# Substitutions in a nanobody against a PemK/MazF family toxin

The starting design was a 117-residue nanobody (VHH) with no well-defined position on its target, a PemK/MazF family toxin of a type II toxin-antitoxin system. All structures and changes in binding described here were predicted by computation, and none was checked by measurement.

Target sequence: MIFRGAVYEIKALPGARGHEQQGRRCAVIIQSDRFPASTVIVALTSTSAGHAIYRPEIELDGVRTRVLTDQIYTVAPERLGEFKGSLDREELAELDRGLMLKLGLL

Starting nanobody: QLQLVESGGGLVQAGGSLRLSCTASGSYTNAGWFRQGPGKEREFVAYIRSSDGSTYYADSVKGRFTISRDNAKNTLYLQMNSLKSEDTAVYYCAAIARDGYWWLNVWGKGTRVTVSS

Predicted starting complex, target first:
């Protein structure tokens, strides 16, 4: 399922070179699902990233992590690996605020 | 056009069980269940990955609900055990439809589950 607030591991595609290392990252889907699309827009997460007002904290399986609204990527759907969970209502609202702050929409 | 039809909803007493079905009119890949309680937003319940059959659950239903798929019948199931009043909701089946490299979520119309105390 591809919906806003879904959290996935991001996997290396077969044949990818160089910069897609064995270190997998999780990412949050930030794209609307109201329109057909060929790609998925995501924001990476990190358990070790520094605090910032545009980096909301979320909880995944009891582990706190930050959504990096300053690290937004477009990925092929095939790069979506294991589903890790989804943001609750409050976490999604904080994500929306963080995105608006970082993207200069406030 | 992919269509999803849920069935098996109804009234059940707390602690009881119910099995939901979702029959698809065409091919789909990854699929899941969502629910929307009274006055609440739609929330994730369960998901099954088509490639290896891996399953995922919301924390609120882990250990009580089981998602499964019968590919021969093109049907997705949700077995709901130890039901609580908090499980009262309209339950939606959803799947990813693809047309070439385009994707879109397809949603069923929902089936109502009411858990009475």
């Amino acid at each position: 399922m591809i919906f806003r607030g879904a959290v996935y591991e991001i996997k290396a595609l077969p044949g990818a070179r160089g910069h897609e290392q064995q270190g997998r990252r999780c990412a949050v889907i930030i794209q609307s699902d109201r329109f057909p699309a060929s790609t998925v827009i995501v924001a990476l997460t990190s358990t070790s990233a520094g605090h910032a007002i545009y980096r909301p904290e979320i909880e995944l399986d009891g582990v706190r992590t930050r959504v990096l609204t300053d690290q937004i990527y477009t990925v092929a759907p095939e790069r979506l690996g294991e589903f890790k969970g989804s943001l609750d209502r409050e976490e999604l609202a904080e994500l929306d605020r963080g995105l608006m702050l970082k993207l200069g929409l406030l | 056009q992919l269509q999803l039809v849920e069935s098996g909803g109804g009234l059940v007493q707390a602690g009881g069980s119910l099995r939901l079905s979702c029959t698809a009119s065409g091919s789909y890949t990854n699929a899941g269940w969502f629910r929307q309680g009274p006055g609440k937003e739609r929330e994730f319940v369960a998901y099954i990955r088509s490639s290896d059959g891996s399953t995922y659950y919301a924390d609120s239903v882990k250990g009580r609900f089981t998602i499964s798929r019968d590919n021969a019948k093109n049907t997705l199931y949700l077995q709901m055990n130890s039901l609580k009043s908090e499980d009262t909701a309209v339950y939606y089946c959803a799947a990813i439809a693809r047309d070439g490299y385009w994707w879109l979520n397809v949603w069923g119309k929902g089936t109502r589950v009411t858990v009475s105390s």

Residues are numbered sequentially along each chain, without an antibody numbering scheme. Each substitution was made in the incumbent, the best design up to that point, and judged against it.

## W103V

The first design replaced Trp103, in the nanobody's CDR3 loop, with valine. With the starting pose uncertain, the tryptophan had no assignable partners. Predicted binding was reduced. The pose stayed uncertain, so no particular contact could account for the loss.

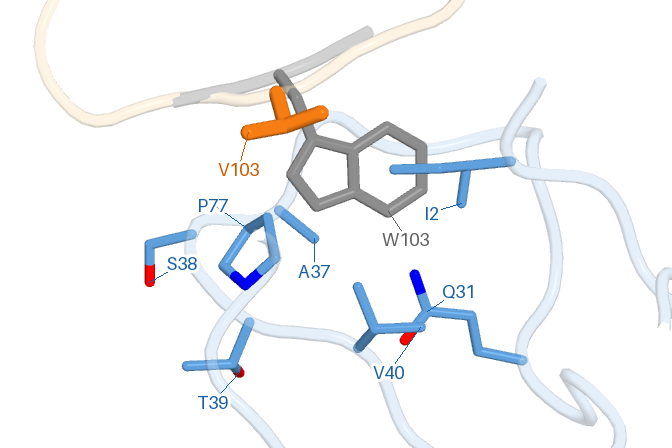
W103V, with the old side chain in gray, the new one in orange and target residues, including Ile2, Ala37 and Val40, in blue. Dashes in these pictures mark polar contacts in a single prediction; the text follows the consensus of the predictions, so the two can differ.

## W103M

The same tryptophan was changed to methionine, which is longer and more flexible than valine. This too was predicted to impair binding. No reliable pose emerged, but the two results suggested that hydrophobicity alone was not enough here.

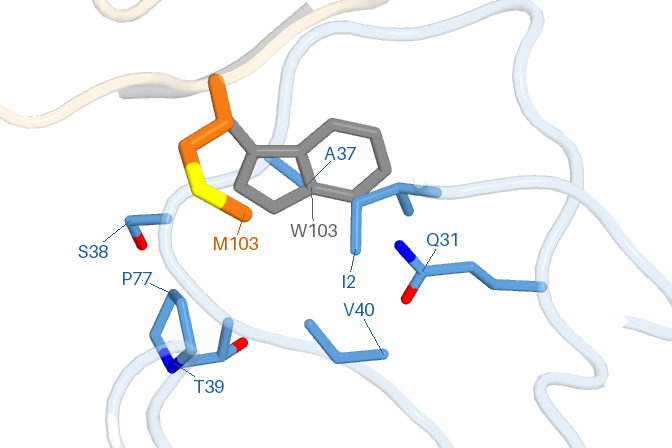
W103M near target Ile2, Ala37, Ser38 and Val40.

## W103Q

Glutamine put a polar amide in place of Trp103. Predicted binding was essentially unchanged, and the starting design remained the incumbent. Like tryptophan, and unlike valine or methionine, glutamine can donate a side-chain hydrogen bond, although without a settled pose that explanation was only a guess.

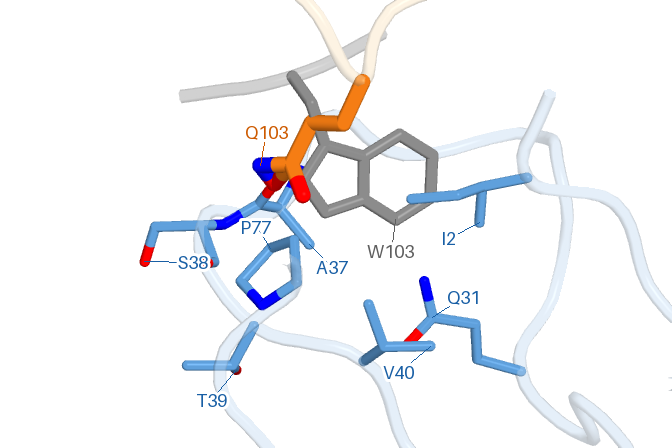
W103Q near target Gln31, Ala37, Ser38 and Thr39.

## Y47H

Tyr47, in the framework strand leading into CDR2, also had no assignable contacts when it was changed to histidine. The result was a predicted loss. The complex remained poorly defined and offered no structural reason.

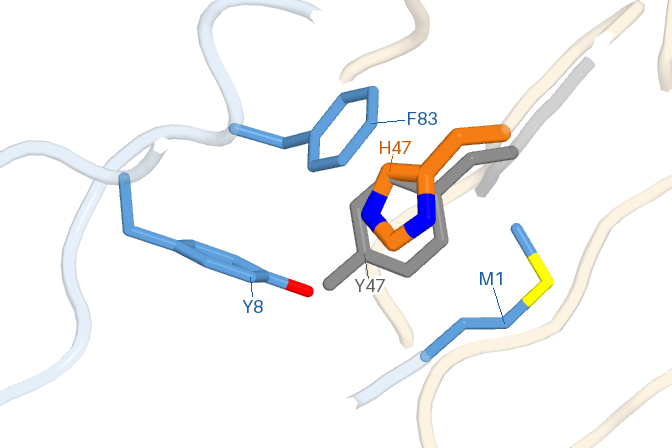
Y47H with target Met1, Tyr8 and Phe83.

## W102H

Histidine next replaced Trp102 in CDR3, whose partners were likewise unknown. Predicted binding stayed about level, and the substitution was not kept. The histidine could, however, be placed against Ala37 and Ser38 in a target loop, suggesting that a smaller ring could serve at this position.

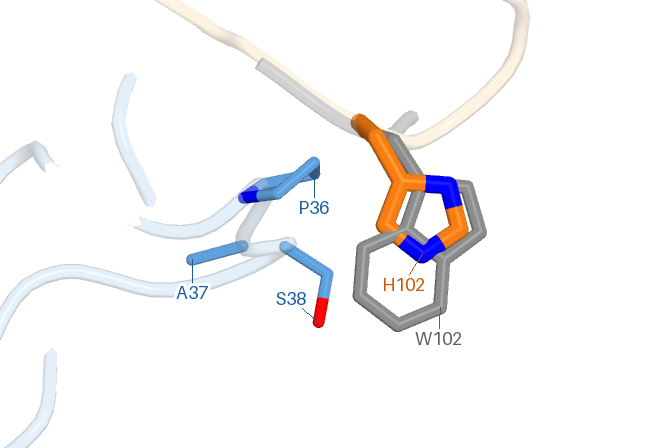
W102H beside target Pro36, Ala37 and Ser38.

## Y101R

The neighboring CDR3 residue, Tyr101, still without defined contacts, became arginine. Predicted binding improved, and this design became the incumbent. The nanobody now had a definite pose, yet Arg101 only grazed target Ala37 and Ser38. A flexible, charged side chain may have suited this peripheral position better than a ring, but its direct contacts did not explain the gain.

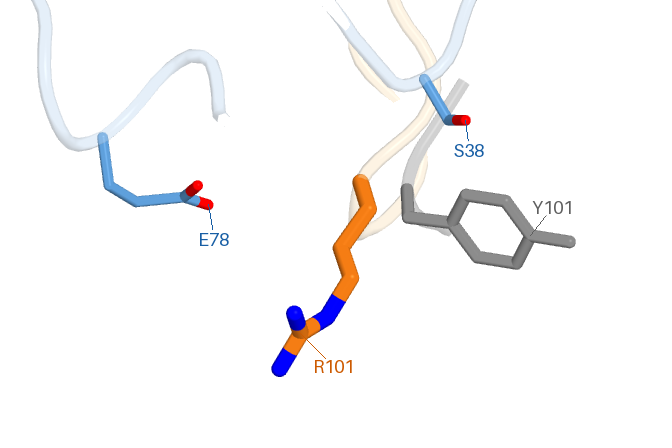
Y101R with target Ser38 and Glu78.

## Y47I

With Y101R carried forward, nanobody Tyr47 lay against target Met1 and Phe83. Replacing it with isoleucine reduced predicted binding. The pose became uncertain again. A side chain branched close to the backbone may have fitted poorly, though there were no dependable contacts to confirm it.

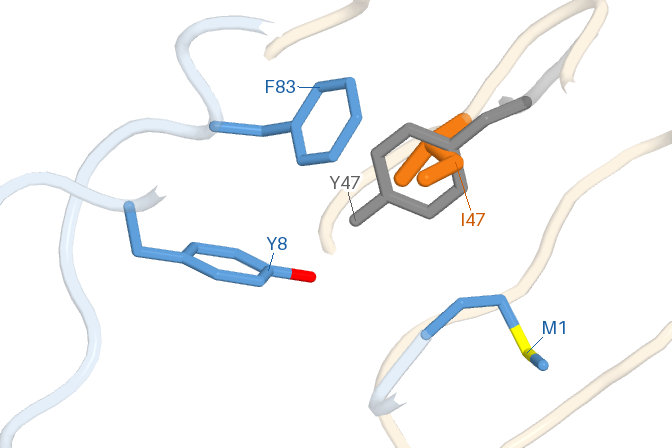
Y47I with target Met1, Tyr8 and Phe83.

## N30D

Asn30 in CDR1, which made only glancing contact with target Met1, was changed to aspartate. This gave a predicted gain, and N30D + Y101R became the incumbent. Asp30 touched Met1 just as lightly, but hydrogen bonds appeared elsewhere, from nanobody Tyr47 to target Tyr8 and from nanobody Arg49 to the backbone of target Gly81. Since aspartate adds charge with little change of shape, the effect may have been electrostatic or a small shift in seating.

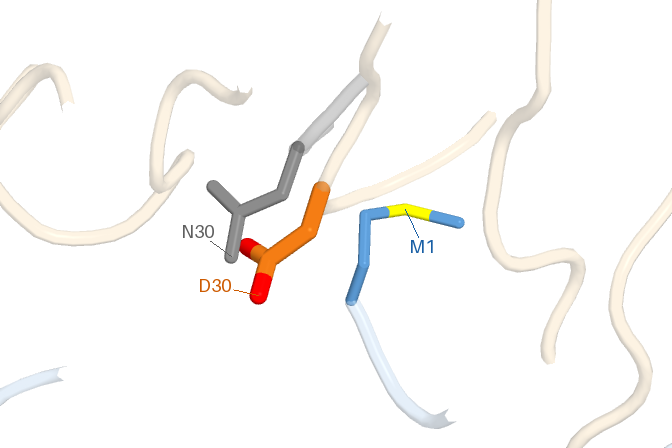
N30D beside target Met1.

## W102G

In the incumbent, Trp102 rested on target Pro36, Ala37 and Ser38. Glycine removed its side chain altogether and was predicted to impair binding. Gly102 hardly reached Ala37 and Ser38. Although nanobody Arg49 now lay against target Glu82, the hydrogen bonds to target Tyr8 and Gly81 disappeared, as did the packing of nanobody Asn105 against target Asp33. A ring at 102 probably covered the target loop, and glycine may also have loosened CDR3.

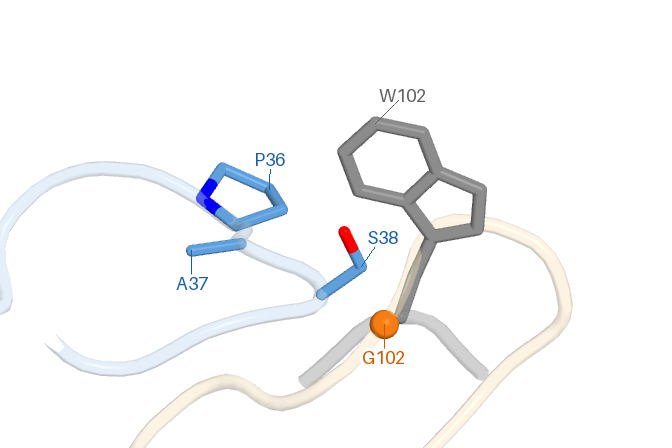
W102G beside target Pro36, Ala37 and Ser38.

## R49W

Arg49 in CDR2, the donor to the backbone of target Gly81, was replaced with tryptophan. The predicted loss was large, and the nanobody could no longer be placed reliably. Arginine carries its hydrogen-bond donors on a long, flexible arm, and a rigid indole probably could neither reach the same carbonyl nor fit comfortably beside it.

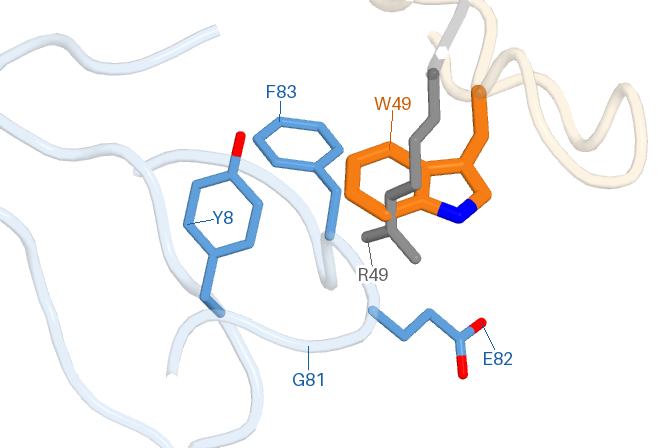
R49W with target Tyr8, Gly81, Glu82 and Phe83.

## A95D

Ala95, at the base of CDR3 and just brushing target Met1, became aspartate. Predicted binding was about the same, so the incumbent stayed. Asp95 kept the faint contact, while nanobody Ile96 lost its packing against Met1 and nanobody Glu41 came near the like-charged target Asp96. The hydrogen bonds to target Tyr8 and Gly81 also vanished. These apparently unfavorable changes did not explain the neutral outcome, a warning against putting much weight on any single modelled bond.

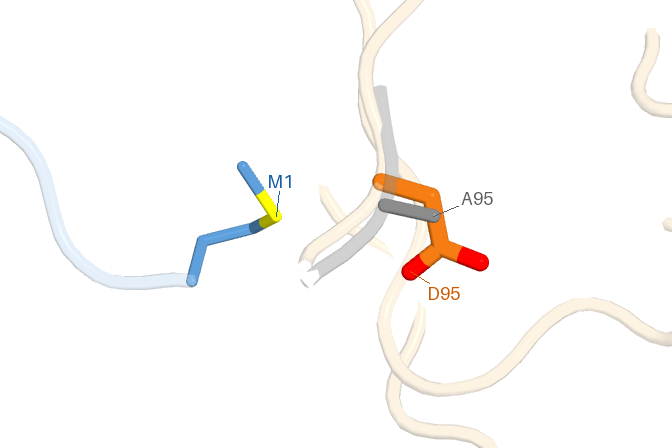
A95D beside target Met1.

## G32F

Gly32, at the end of CDR1, was also in marginal contact with target Met1. Introducing phenylalanine sharply reduced predicted binding and left no dependable pose. The likeliest reading was that the target needed the space above the glycine, and the ring obstructed its approach.

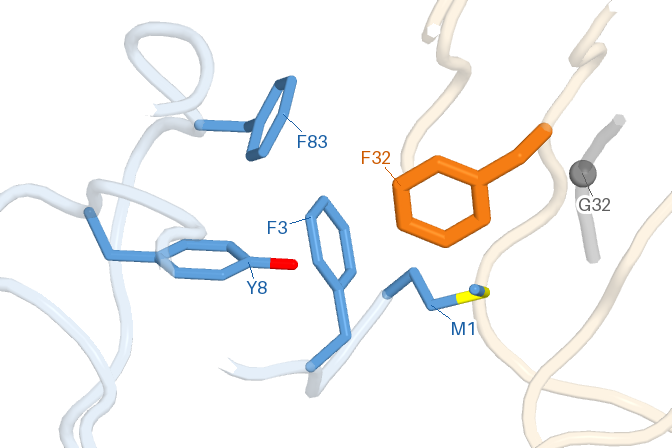
G32F with target Met1, Phe3, Tyr8 and Phe83.

## W102F

Phenylalanine replaced nanobody Trp102 over target Pro36, Ala37 and Ser38. Predicted binding was effectively unchanged, and tryptophan was retained. Phe102 covered Ala37 and Ser38 but not Pro36, and nanobody Tyr47 gained a hydrogen bond to the backbone of target Met1. Taken with histidine and glycine, this suggested that a flat ring mattered here more than its exact size.

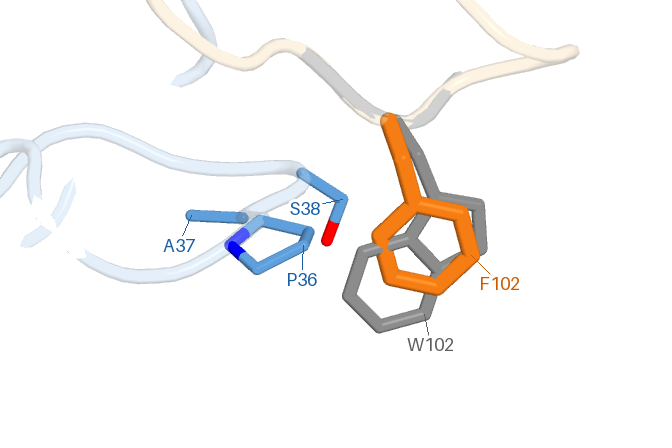
W102F beside target Pro36, Ala37 and Ser38.

## Y47R

Nanobody Tyr47, which contacted target Met1 and Phe83 and hydrogen-bonded to Tyr8, was changed to arginine. Predicted binding was reduced. Arg47 kept only Phe83, while nanobody Tyr56 picked up contacts with target Lys84 and Gly85, including a hydrogen bond to the Lys84 backbone. A long, charged side chain was probably hard to accommodate against this largely hydrophobic patch.

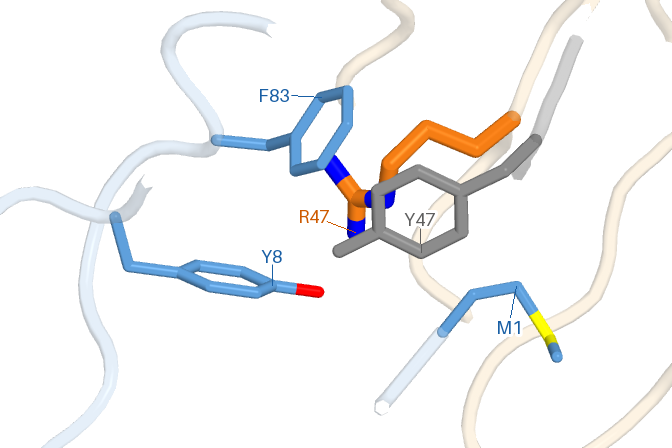
Y47R with target Met1, Tyr8 and Phe83.

## Y56L

Tyr56, just beyond the CDR2 turn, leaned on target Phe83. Its replacement by leucine brought a predicted loss. Leu56 touched both Phe83 and Lys84, and nanobody Trp103 gained contact with target Gln31, but nanobody Phe44 left target Phe3 and the bond from Tyr47 to target Tyr8 broke. Leucine thus preserved local packing, but apparently did not hold the framework against the target as the tyrosine had.

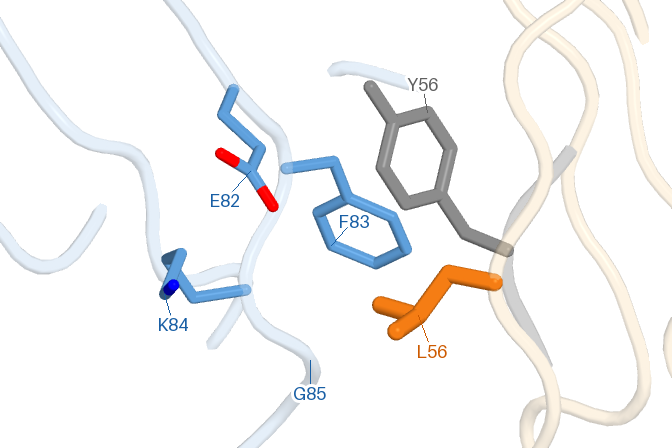
Y56L with target Glu82, Phe83, Lys84 and Gly85.

## L104F

Leu104 in CDR3, nestled against target Phe35 and Pro36, was enlarged to phenylalanine. This was predicted to impair binding severely, and the pose became undefined. Both side chains are hydrophobic, so the trouble was probably shape, with a broad, flat ring unable to fit where leucine had.

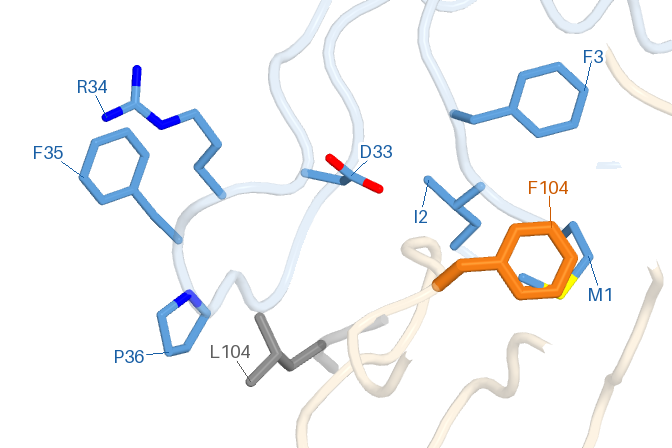
L104F laid onto the earlier design's pose, with target residues including Ile2, Asp33, Phe35 and Pro36.

## A94L

Ala94, at the start of CDR3, scarcely reached target Met1. Extending it to leucine reduced predicted binding. Leu94 did pack against Met1, while nanobody Tyr47 exchanged its hydrogen bond to target Tyr8 for one to the Met1 backbone. The added bulk may have displaced the target's N-terminus, costing more than the new contact supplied.

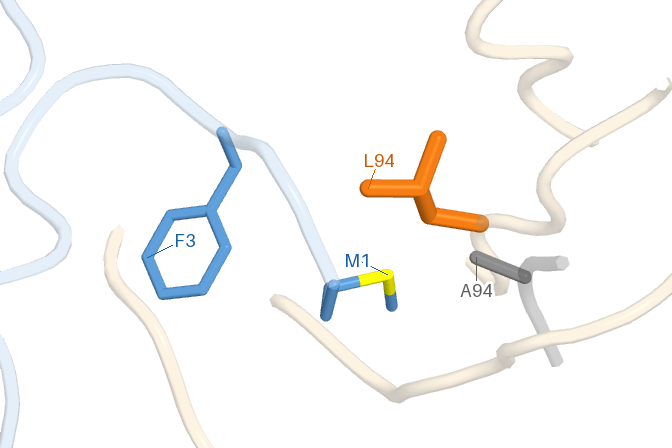
A94L with target Met1 and Phe3.

## Y47G

Glycine replaced nanobody Tyr47, removing the ring that lay against target Met1 and Phe83 and the hydroxyl bonded to Tyr8. Predicted binding was greatly improved, and this design became the incumbent. Gly47 had no persistent target contact of its own. Instead, nanobody Tyr56 now hydrogen-bonded to target Tyr8 and the Met1 backbone, and nanobody Arg49 gained a bond to the backbone of target Leu80.

The tyrosine, for all its contacts, had probably stood in the way of a better fit. Histidine, isoleucine and arginine would all have left bulk in that space while fitting it less well, whereas glycine cleared it.

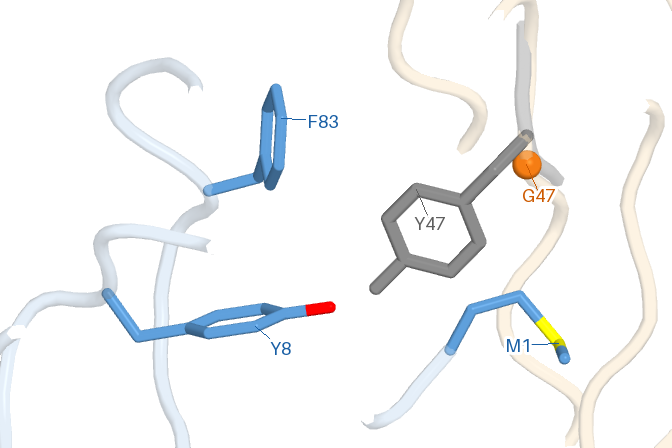
Y47G with target Met1, Tyr8 and Phe83.

## N30D + Y47G + Y101R

The best design overall carried N30D + Y47G + Y101R. It showed a large predicted gain over the starting nanobody, and its interface was modelled with confidence.

Final nanobody: QLQLVESGGGLVQAGGSLRLSCTASGSYTDAGWFRQGPGKEREFVAGIRSSDGSTYYADSVKGRFTISRDNAKNTLYLQMNSLKSEDTAVYYCAAIARDGRWWLNVWGKGTRVTVSS

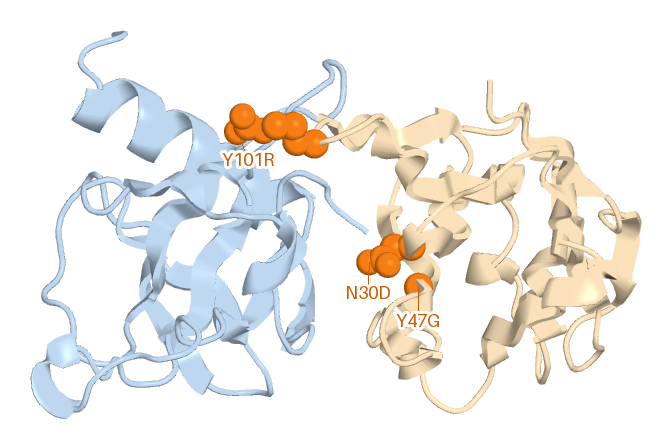
The whole final complex, with the target in pale blue, the nanobody in pale orange and the side changes from N30D + Y47G + Y101R as orange spheres.

## What this target wants from a binder

The predictions favored hydrophobic cover for the target's N-terminus and nearby Phe83. Nanobody Phe34 lay against target Met1 and Phe3, Phe44 against Phe3 and Phe83, and Ile96 against Met1 and Ile2. None of these was varied, so their roles rested on the modelled structure alone. At nanobody position 56, tyrosine was preferred to leucine, and in the final complex it combined packing against target Phe83 with hydrogen bonds to Tyr8 and the Met1 backbone.

CDR3 carried the other main patch, along target residues 33 to 40. The predictions favored a ring at nanobody position 102 and leucine over phenylalanine at 104. Nanobody Trp103 packed against target Ile2, Asp33, Ala37, Ser38 and Val40 and hydrogen-bonded to the backbone of Ala37 and Thr39, although glutamine had been tolerated there before the pose was defined. Nanobody Asn105 added hydrogen bonds to target Asp33 and the Ile2 backbone.

Around these patches, arginine was favored at nanobody position 49, where it reached the backbone of target Leu80 and Gly81 despite the nearby positive charge of Lys11. Nanobody Arg98, which was never varied, formed a salt bridge with target Glu78. The nanobody's Asp30 and Arg101 each brought a predicted gain with little direct contact, Arg101 ending up against target Ser38.

The predictions disfavored valine or methionine at nanobody position 103, glycine at 102 and tryptophan at 49. They also went against crowding the target's N-terminus: the best predicted binding came with glycine at nanobody positions 32 and 47 and alanine at 94, small residues that probably gave their larger neighbors room to engage.